# Varying a nanobody against a bacterial cyclic nucleotide-binding domain

The surface this nanobody covers combines helices rich in hydrophobic side chains with neighbouring loops and strands that carry polar and charged groups. It belongs to a bacterial cyclic nucleotide-binding domain-containing protein.

Target sequence: MIPIDELKKYEILAELDPAELKFLSAMAEATQAREGEVLIQAGLPARTLYILQEGDLMVAFPDGRAITLHKPGGVVGWSALVSPAGYTASVTCLTDCTFVTFSGSELLRLVQRNVAMGTKIMRNISKVLSRRLPFLQEEDRQRLRKGR

Starting nanobody: QVQLVESGGGSVQAGGSLRLSCAASGQIFRSYIMGWFRQAPGKEREGVAALLLFFSVPYYADSVKGRFTVSLDNAKNTVYLQMNSLKPEDTALYYCAAVEFFDGIIVGRRDFRYWGQGTQVTVSA

Predicted starting complex, target first:
């Protein structure tokens, strides 16, 4: 059980009311992983969505690209929300890390059963994911191409 | 494998509307992102809109936001681009494209695996 006061700080859970957050609090789990641990391996079944509480992660893609993620509230394992799916990137802990986790299937089921909460969560996901679509924003593409 | 075929292009006066269609043959999975791109003569191909199929969530470039709408018809396996309030600067060859959803979600133009042949849109003053 993750406190509501913590959950409401995460961008994908923004603007949910206390009753909605209570549902999520009951299904959310706390996990931790050690420095060097492979949290997510590309190609394996995608079941768990991870929200970073603390630590640094390396996200590595099969095509050789890699990024680091160190901001609390950052999300890895998005493929868990898309069924059936395998993970499309690998994630390694660069430090000891702590997470809030959700079962992707349980979260999706909740979103589908509760239209008001589901609409808010999907809107929040849309906002987070929009910053990861650089083909609509030339500025981000140029930065990625230079690799600096 | 997926093949994408655009249709619905044509000529229209400024202020007019067109609806482009992108019909997919083959298996389009709900895990895909569908994109619309355009290329004007002498310019680089640019992203216009995207639709995350599983979430039915649309995204738009700033230059078309509020004028263009992307949507999906699952029964026909077809994505639409409704273009309203067209301007001469919208004149371009329009392409649809598809790519599988990525964890980590950094999707550039080069990540799109499947491309249509394009449909011409010409907007006269």
């Amino acid at each position: 059980m993750i406190p509501i006061d913590e959950l409401k700080k995460y961008e994908i859970l923004a603007e949910l009311d206390p009753a909605e957050l209570k549902f999520l609090s009951a299904m959310a789990e706390a996990t931790q992983a050690r420095e060097g641990e492979v949290l997510i391996q590309a190609g394996l079944p995608a079941r768990t969505l991870y929200i970073l509480q603390e630590g640094d992660l390396m996200v590595a893609f099969p095509d050789g690209r890699a990024i680091t993620l160190h901001k609390p509230g950052g999300v890895v394992g998005w493929s868990a929300l898309v069924s059936p799916a395998g993970y499309t990137a690998s994630v390694t802990c660069l430090t000891d890390c702590t997470f809030v986790t959700f079962s992707g299937s349980e979260l999706l089921r909740l979103v589908q059963r509760n239209v008001a909460m589901g609409t808010k969560i999907m809107r929040n996901i849309s906002k987070v994911l929009s910053r990861r679509l650089p083909f609509l924003q030339e500025e981000d593409r140029q930065r990625l191409r230079k690799g600096r | 494998q997926v093949q994408l075929v655009e249709s619905g292009g044509g000529s229209v006066q400024a202020g007019g509307s067109l609806r482009l269609s992108c019909a997919a043959s083959g298996q389009i999975f709900r895990s895909y992102i569908m994109g619309w791109f355009r290329q004007a003569p002498g310019k680089e191909r640019e992203g216009v809109a995207a639709l995350l199929l599983f979430f039915s969530v649309p995204y738009y470039a700033d230059s078309v936001k509020g004028r263009f709408t992307v949507s999906l018809d699952n029964a026909k396996n077809t994505v639409y681009l409704q273009m309203n309030s067209l301007k001469p600067e919208d004149t371009a060859l329009y392409y649809c494209a598809a790519v599988e959803f990525f964890d980590g979600i950094i999707v550039g133009r080069r990540d799109f695996r499947y491309w249509g042949q394009g449909t011409q849109v010409t907007v006269s003053a």

All structures and outcomes here come from computation, and none has been confirmed by experiment. Numbering runs sequentially along each chain, without an antibody scheme. Every change is to the binder, and each variant is built on and compared with the incumbent, the best design so far.

## 1. L52->N + G104->D

What do polar side chains do at these CDR2 and CDR3 positions?

Result: The variant is predicted to bind more weakly. Originally L52 grazes target L129, and G104 lies lightly against target F61, W78 and R132. The variant has no reliable pose, so lost hydrophobic character and crowding at the glycine are both only possibilities.

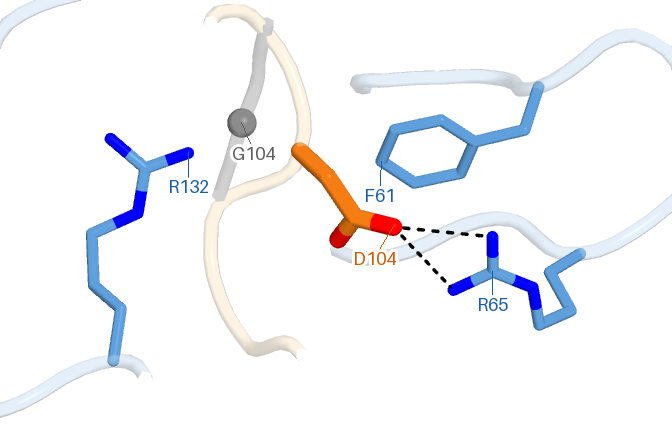
G104->D near target F61, R65 and R132, with the old side chain gray, the new one orange and target residues blue. Each close-up shows one of several predicted models, with close polar atoms joined by dashes; only those that persist from model to model count as bonds in the text.

## 2. R30->Y

How does an aromatic ring compare with arginine in CDR1?

Result: Predicted binding is about the same, and the incumbent stays. Both side chains merely brush target V82.

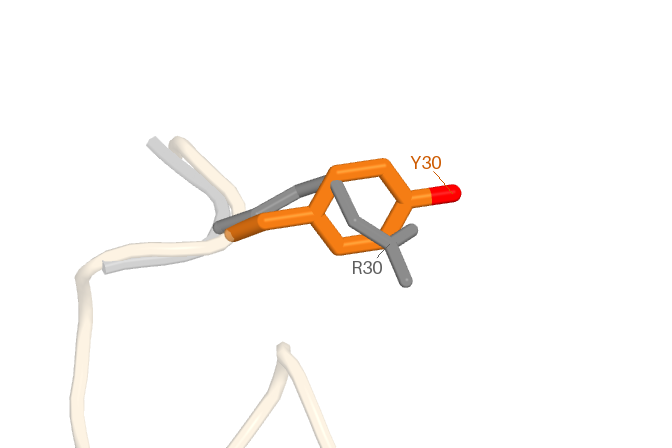
R30->Y, with no target residue close enough to draw.

## 3. F102->D

What happens when this CDR3 ring becomes an acid?

Result: The model predicts weaker binding. F102 only skims target T88, and D102 yields no dependable pose. So faint a contact does not explain the loss.

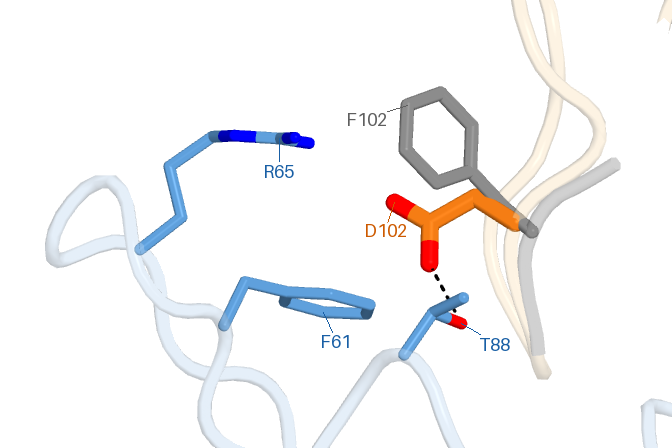
F102->D near target F61, R65 and T88.

## 4. Y59->I

How does isoleucine compare with this CDR2 tyrosine?

Result: Binding is predicted to hold level, leaving the incumbent in place. Y59 hydrogen-bonds to the backbone of target S126 and rests against S126, L129, S130 and L133. I59 lacks that bond but meets target L129, S130 and L136, suggesting that hydrophobic packing can suffice.

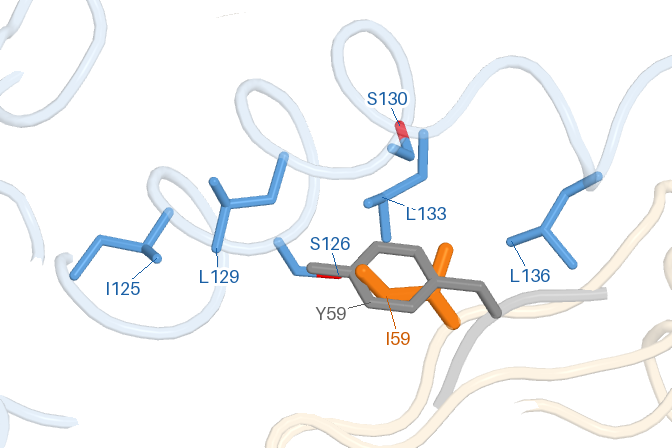
Y59->I among target S126, L129, S130, L133 and L136.

## 5. I33->S

What follows from a small polar residue at this CDR1 position?

Result: This variant is expected to bind more weakly. I33 has no consistent target contact, yet S33 leaves the pose uncertain. The contacts offer no explanation, though isoleucine may support the binder's own loops.

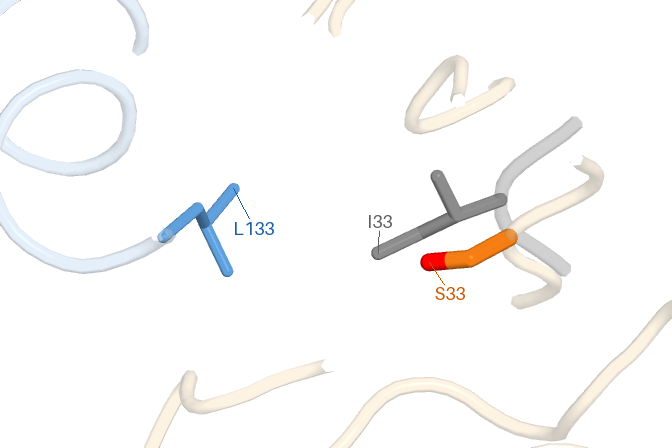
I33->S near target L133.

## 6. D103->V + R109->Q

What is the effect of removing these charges from CDR3?

Result: Predicted binding is far weaker, with no trustworthy pose. D103 ordinarily sits against target G77, S79 and Y87, hydrogen-bonding to the backbones of W78, S79 and T88 and the side chains of S79 and T88. R109 just grazes target F135. Valine's side chain cannot hydrogen-bond, making it the likelier cause, although the changes are not separated.

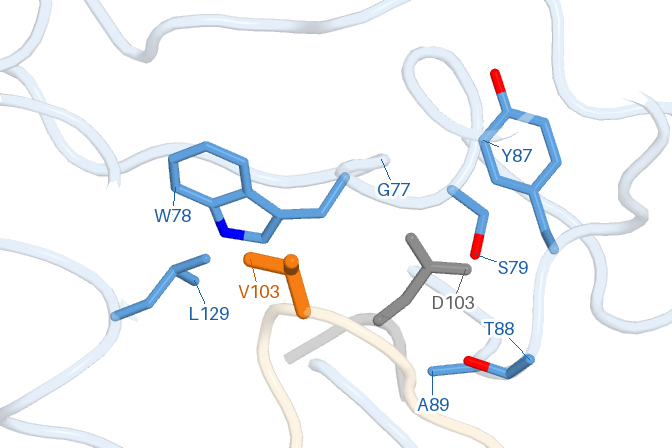
D103->V laid onto the earlier pose, near target G77, W78, S79, Y87 and T88.

## 7. S31->I + A50->V

What do larger hydrophobic residues do in CDR1 and CDR2?

Result: The pair is predicted to bind more weakly. Beforehand, S31 brushes target V82 and A50 rests against target F135. Valine may crowd that ring, but without a reliable pose either change could be responsible.

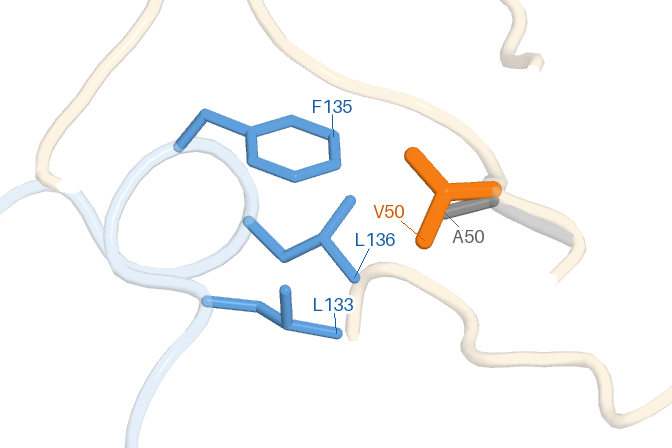
A50->V laid onto the earlier pose, near target L133, F135 and L136.

## 8. F55->L

How does leucine compare with this CDR2 phenylalanine?

Result: The variant is predicted to bind more tightly and becomes the incumbent. F55 contacts target L81, V82 and M122. L55 keeps only M122, while binder F54 gains target L129. The smaller side chain may let its neighbour settle into this hydrophobic patch.

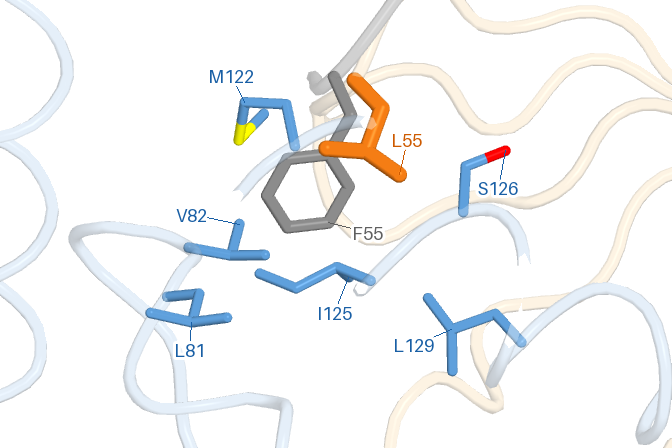
F55->L among target L81, V82, M122 and L129.

## 9. I105->L + I106->G

What happens when these adjacent CDR3 isoleucines are replaced?

Result: Predicted binding barely moves, so neither change is kept. Position 105 trades a backbone hydrogen bond with target R132 for packing against target I67. I106 rests on target P134, whereas G106 only skims P134 and R132. Gains and losses may cancel.

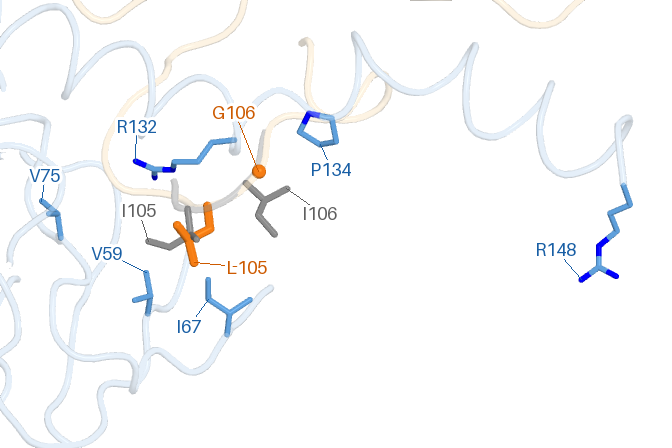
I105->L + I106->G near target I67, R132 and P134.

## 10. V57->L

What does an extra carbon do at this CDR2 position?

Result: Tighter binding is predicted, and L57 joins the incumbent. V57 touches target S126, while leucine also reaches target M122. The added hydrophobic contact plausibly explains the gain.

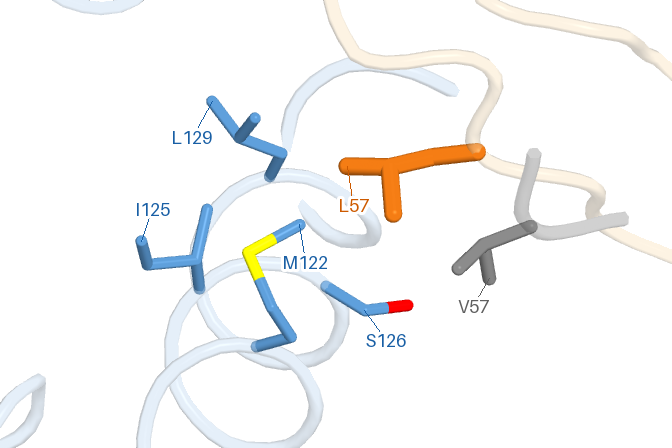
V57->L near target M122, I125, S126 and L129.

## 11. F102->Y + I105->D

What do a hydroxyl and an acid bring to CDR3?

Result: This pair is predicted to bind more tightly and is carried forward. F102 now contacts target F61, P62 and T88, of which Y102 keeps F61 and P62. I105 lies against target F61 and R65, and D105 retains F61 while forming a salt bridge with R65. Binder L55 also picks up target V82. Charge pairing is a plausible cause, but neither change is tested alone.

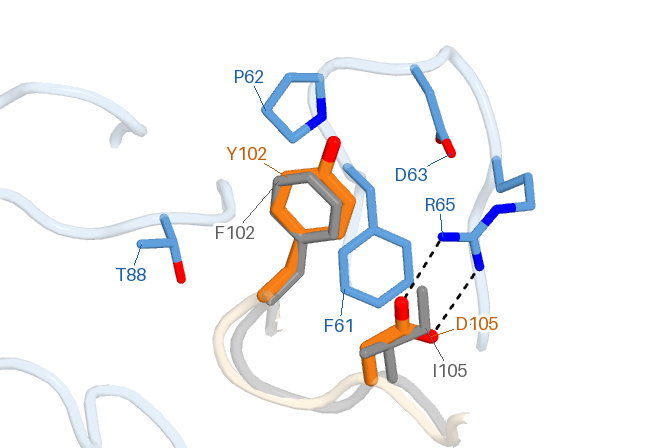
F102->Y + I105->D near target F61, P62, R65 and T88.

## 12. I106->T

How does threonine compare with isoleucine at this CDR3 position?

Result: The prediction is weaker binding. I106 presses against target R132 and P134, but T106 only grazes target L69 and R132. Binder G104 also loses its backbone hydrogen bond to R132, suggesting a looser loop in this variant.

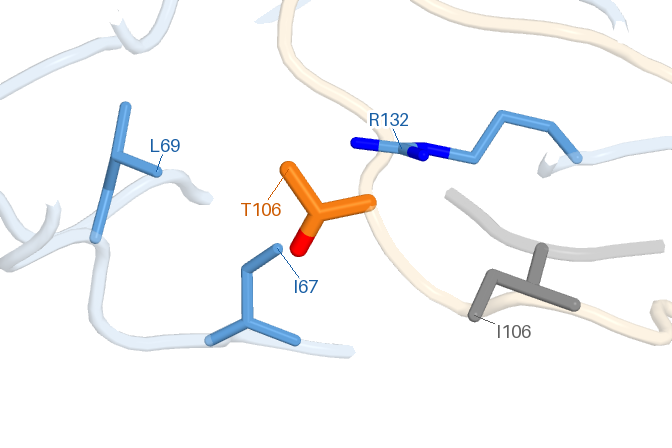
I106->T near target I67, L69 and R132, with the old binder laid onto the new pose.

## 13. Y59->F + Y102->K

What follows from replacing these CDR2 and CDR3 tyrosines?

Result: Binding is predicted to be much the same, and the incumbent stands. F59 loses the hydrogen bond to target S126 but keeps the packing and adds L129. K102 retains target F61 and P62 and adds T88, while bringing positive charge near target R65. Elsewhere, binder G47, L57 and F101 gain contacts and L55 loses one, so opposing effects may balance.

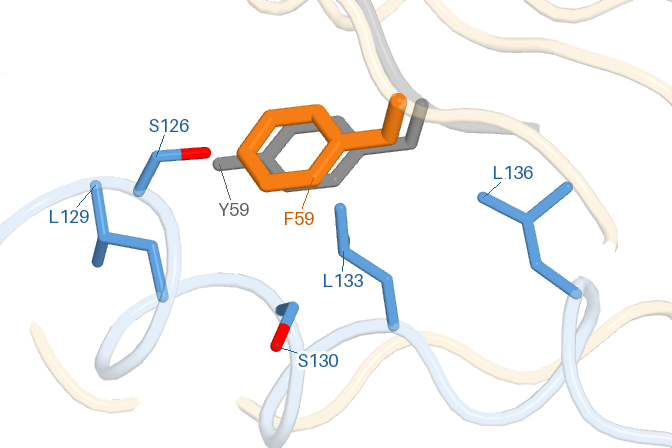
Y59->F among target S126, L129, S130, L133 and L136.

## 14. Y59->S

What does serine do at this CDR2 position?

Result: The variant is predicted to bind far more weakly. Y59 spans target S126, S130 and L133, whereas S59 meets only L133 and F135. The pose shifts, and binder F54, L55 and Y102 lose contacts although F101 gains some. Since isoleucine and phenylalanine are tolerated, hydrophobic bulk appears to matter more than a hydroxyl.

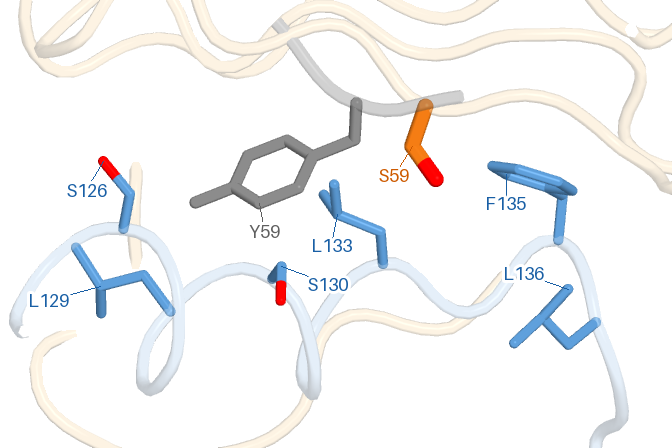
Y59->S near target S126, S130, L133 and F135.

## 15. R30->L + A50->I

How do branched hydrophobic residues fare at these CDR1 and CDR2 positions?

Result: Much weaker binding is predicted. In the incumbent, R30 rests on target V82 and A50 on target F135, but the variant has no dependable pose. As in variant 7, enlarging A50 accompanies a loss, which suggests crowding without isolating it.

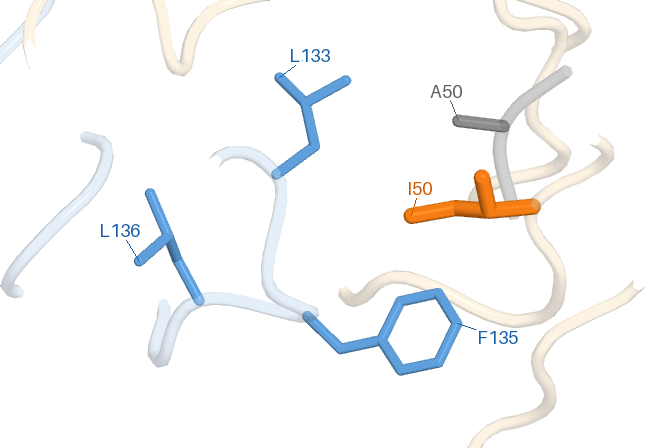
A50->I near target L133, F135 and L136.

## 16. R30->Y + I106->T

What do these CDR1 and CDR3 changes do together?

Result: Together they are predicted to bind more tightly, giving a new incumbent. Y30 keeps arginine's contact with target V82, adds A85 and hydrogen-bonds to the backbone of G86. T106 holds target R132 and P134 as isoleucine does. Binder L52 gains target L133 and F101 gains L129, while L55 loses V82.

This variant differs from variant 12 only by Y30, so tyrosine helps alongside T106. Its neutral showing in variant 2 suggests that the benefit depends on the surrounding sequence.

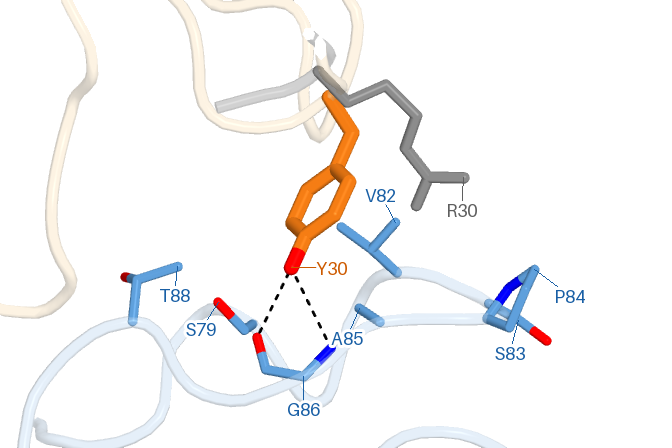
R30->Y near target V82, A85 and G86.

## The resulting design

Variant 16 is the best overall, carrying R30->Y + F55->L + V57->L + F102->Y + I105->D + I106->T. It is predicted to bind far more tightly than the start, with a confidently modelled interface.

Final sequence: QVQLVESGGGSVQAGGSLRLSCAASGQIFYSYIMGWFRQAPGKEREGVAALLLFLSLPYYADSVKGRFTVSLDNAKNTVYLQMNSLKPEDTALYYCAAVEFYDGDTVGRRDFRYWGQGTQVTVSA

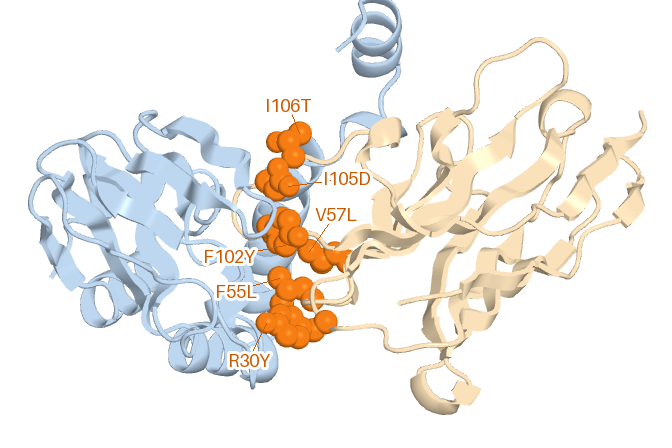
The final complex, with the target pale blue, the binder pale orange and side chains that differ from the start as orange spheres.

## What this target wants

The predictions favor hydrophobic CDR2 side chains along the target's helices: F54 against W78, V82 and L129, leucines at binder positions 55 and 57 near M122 and S126, and a bulky residue at binder position 59. Target F135 nestles against binder F37, A50, V107 and F112.

In CDR3, they favor D103 hydrogen-bonding to target W78, S79 and T88, a ring at position 102 against target F61 and P62, and probably D105 opposite target R65. The loop's backbone also bonds to target R132. In CDR1, Y30 can reach target G86 in the right setting.

The predictions disfavor serine at binder positions 33 and 59, aspartate at 102, and T106 without Y30. Enlarging A50 and replacing L52, D103 or G104 also look risky, though that evidence comes only from paired changes.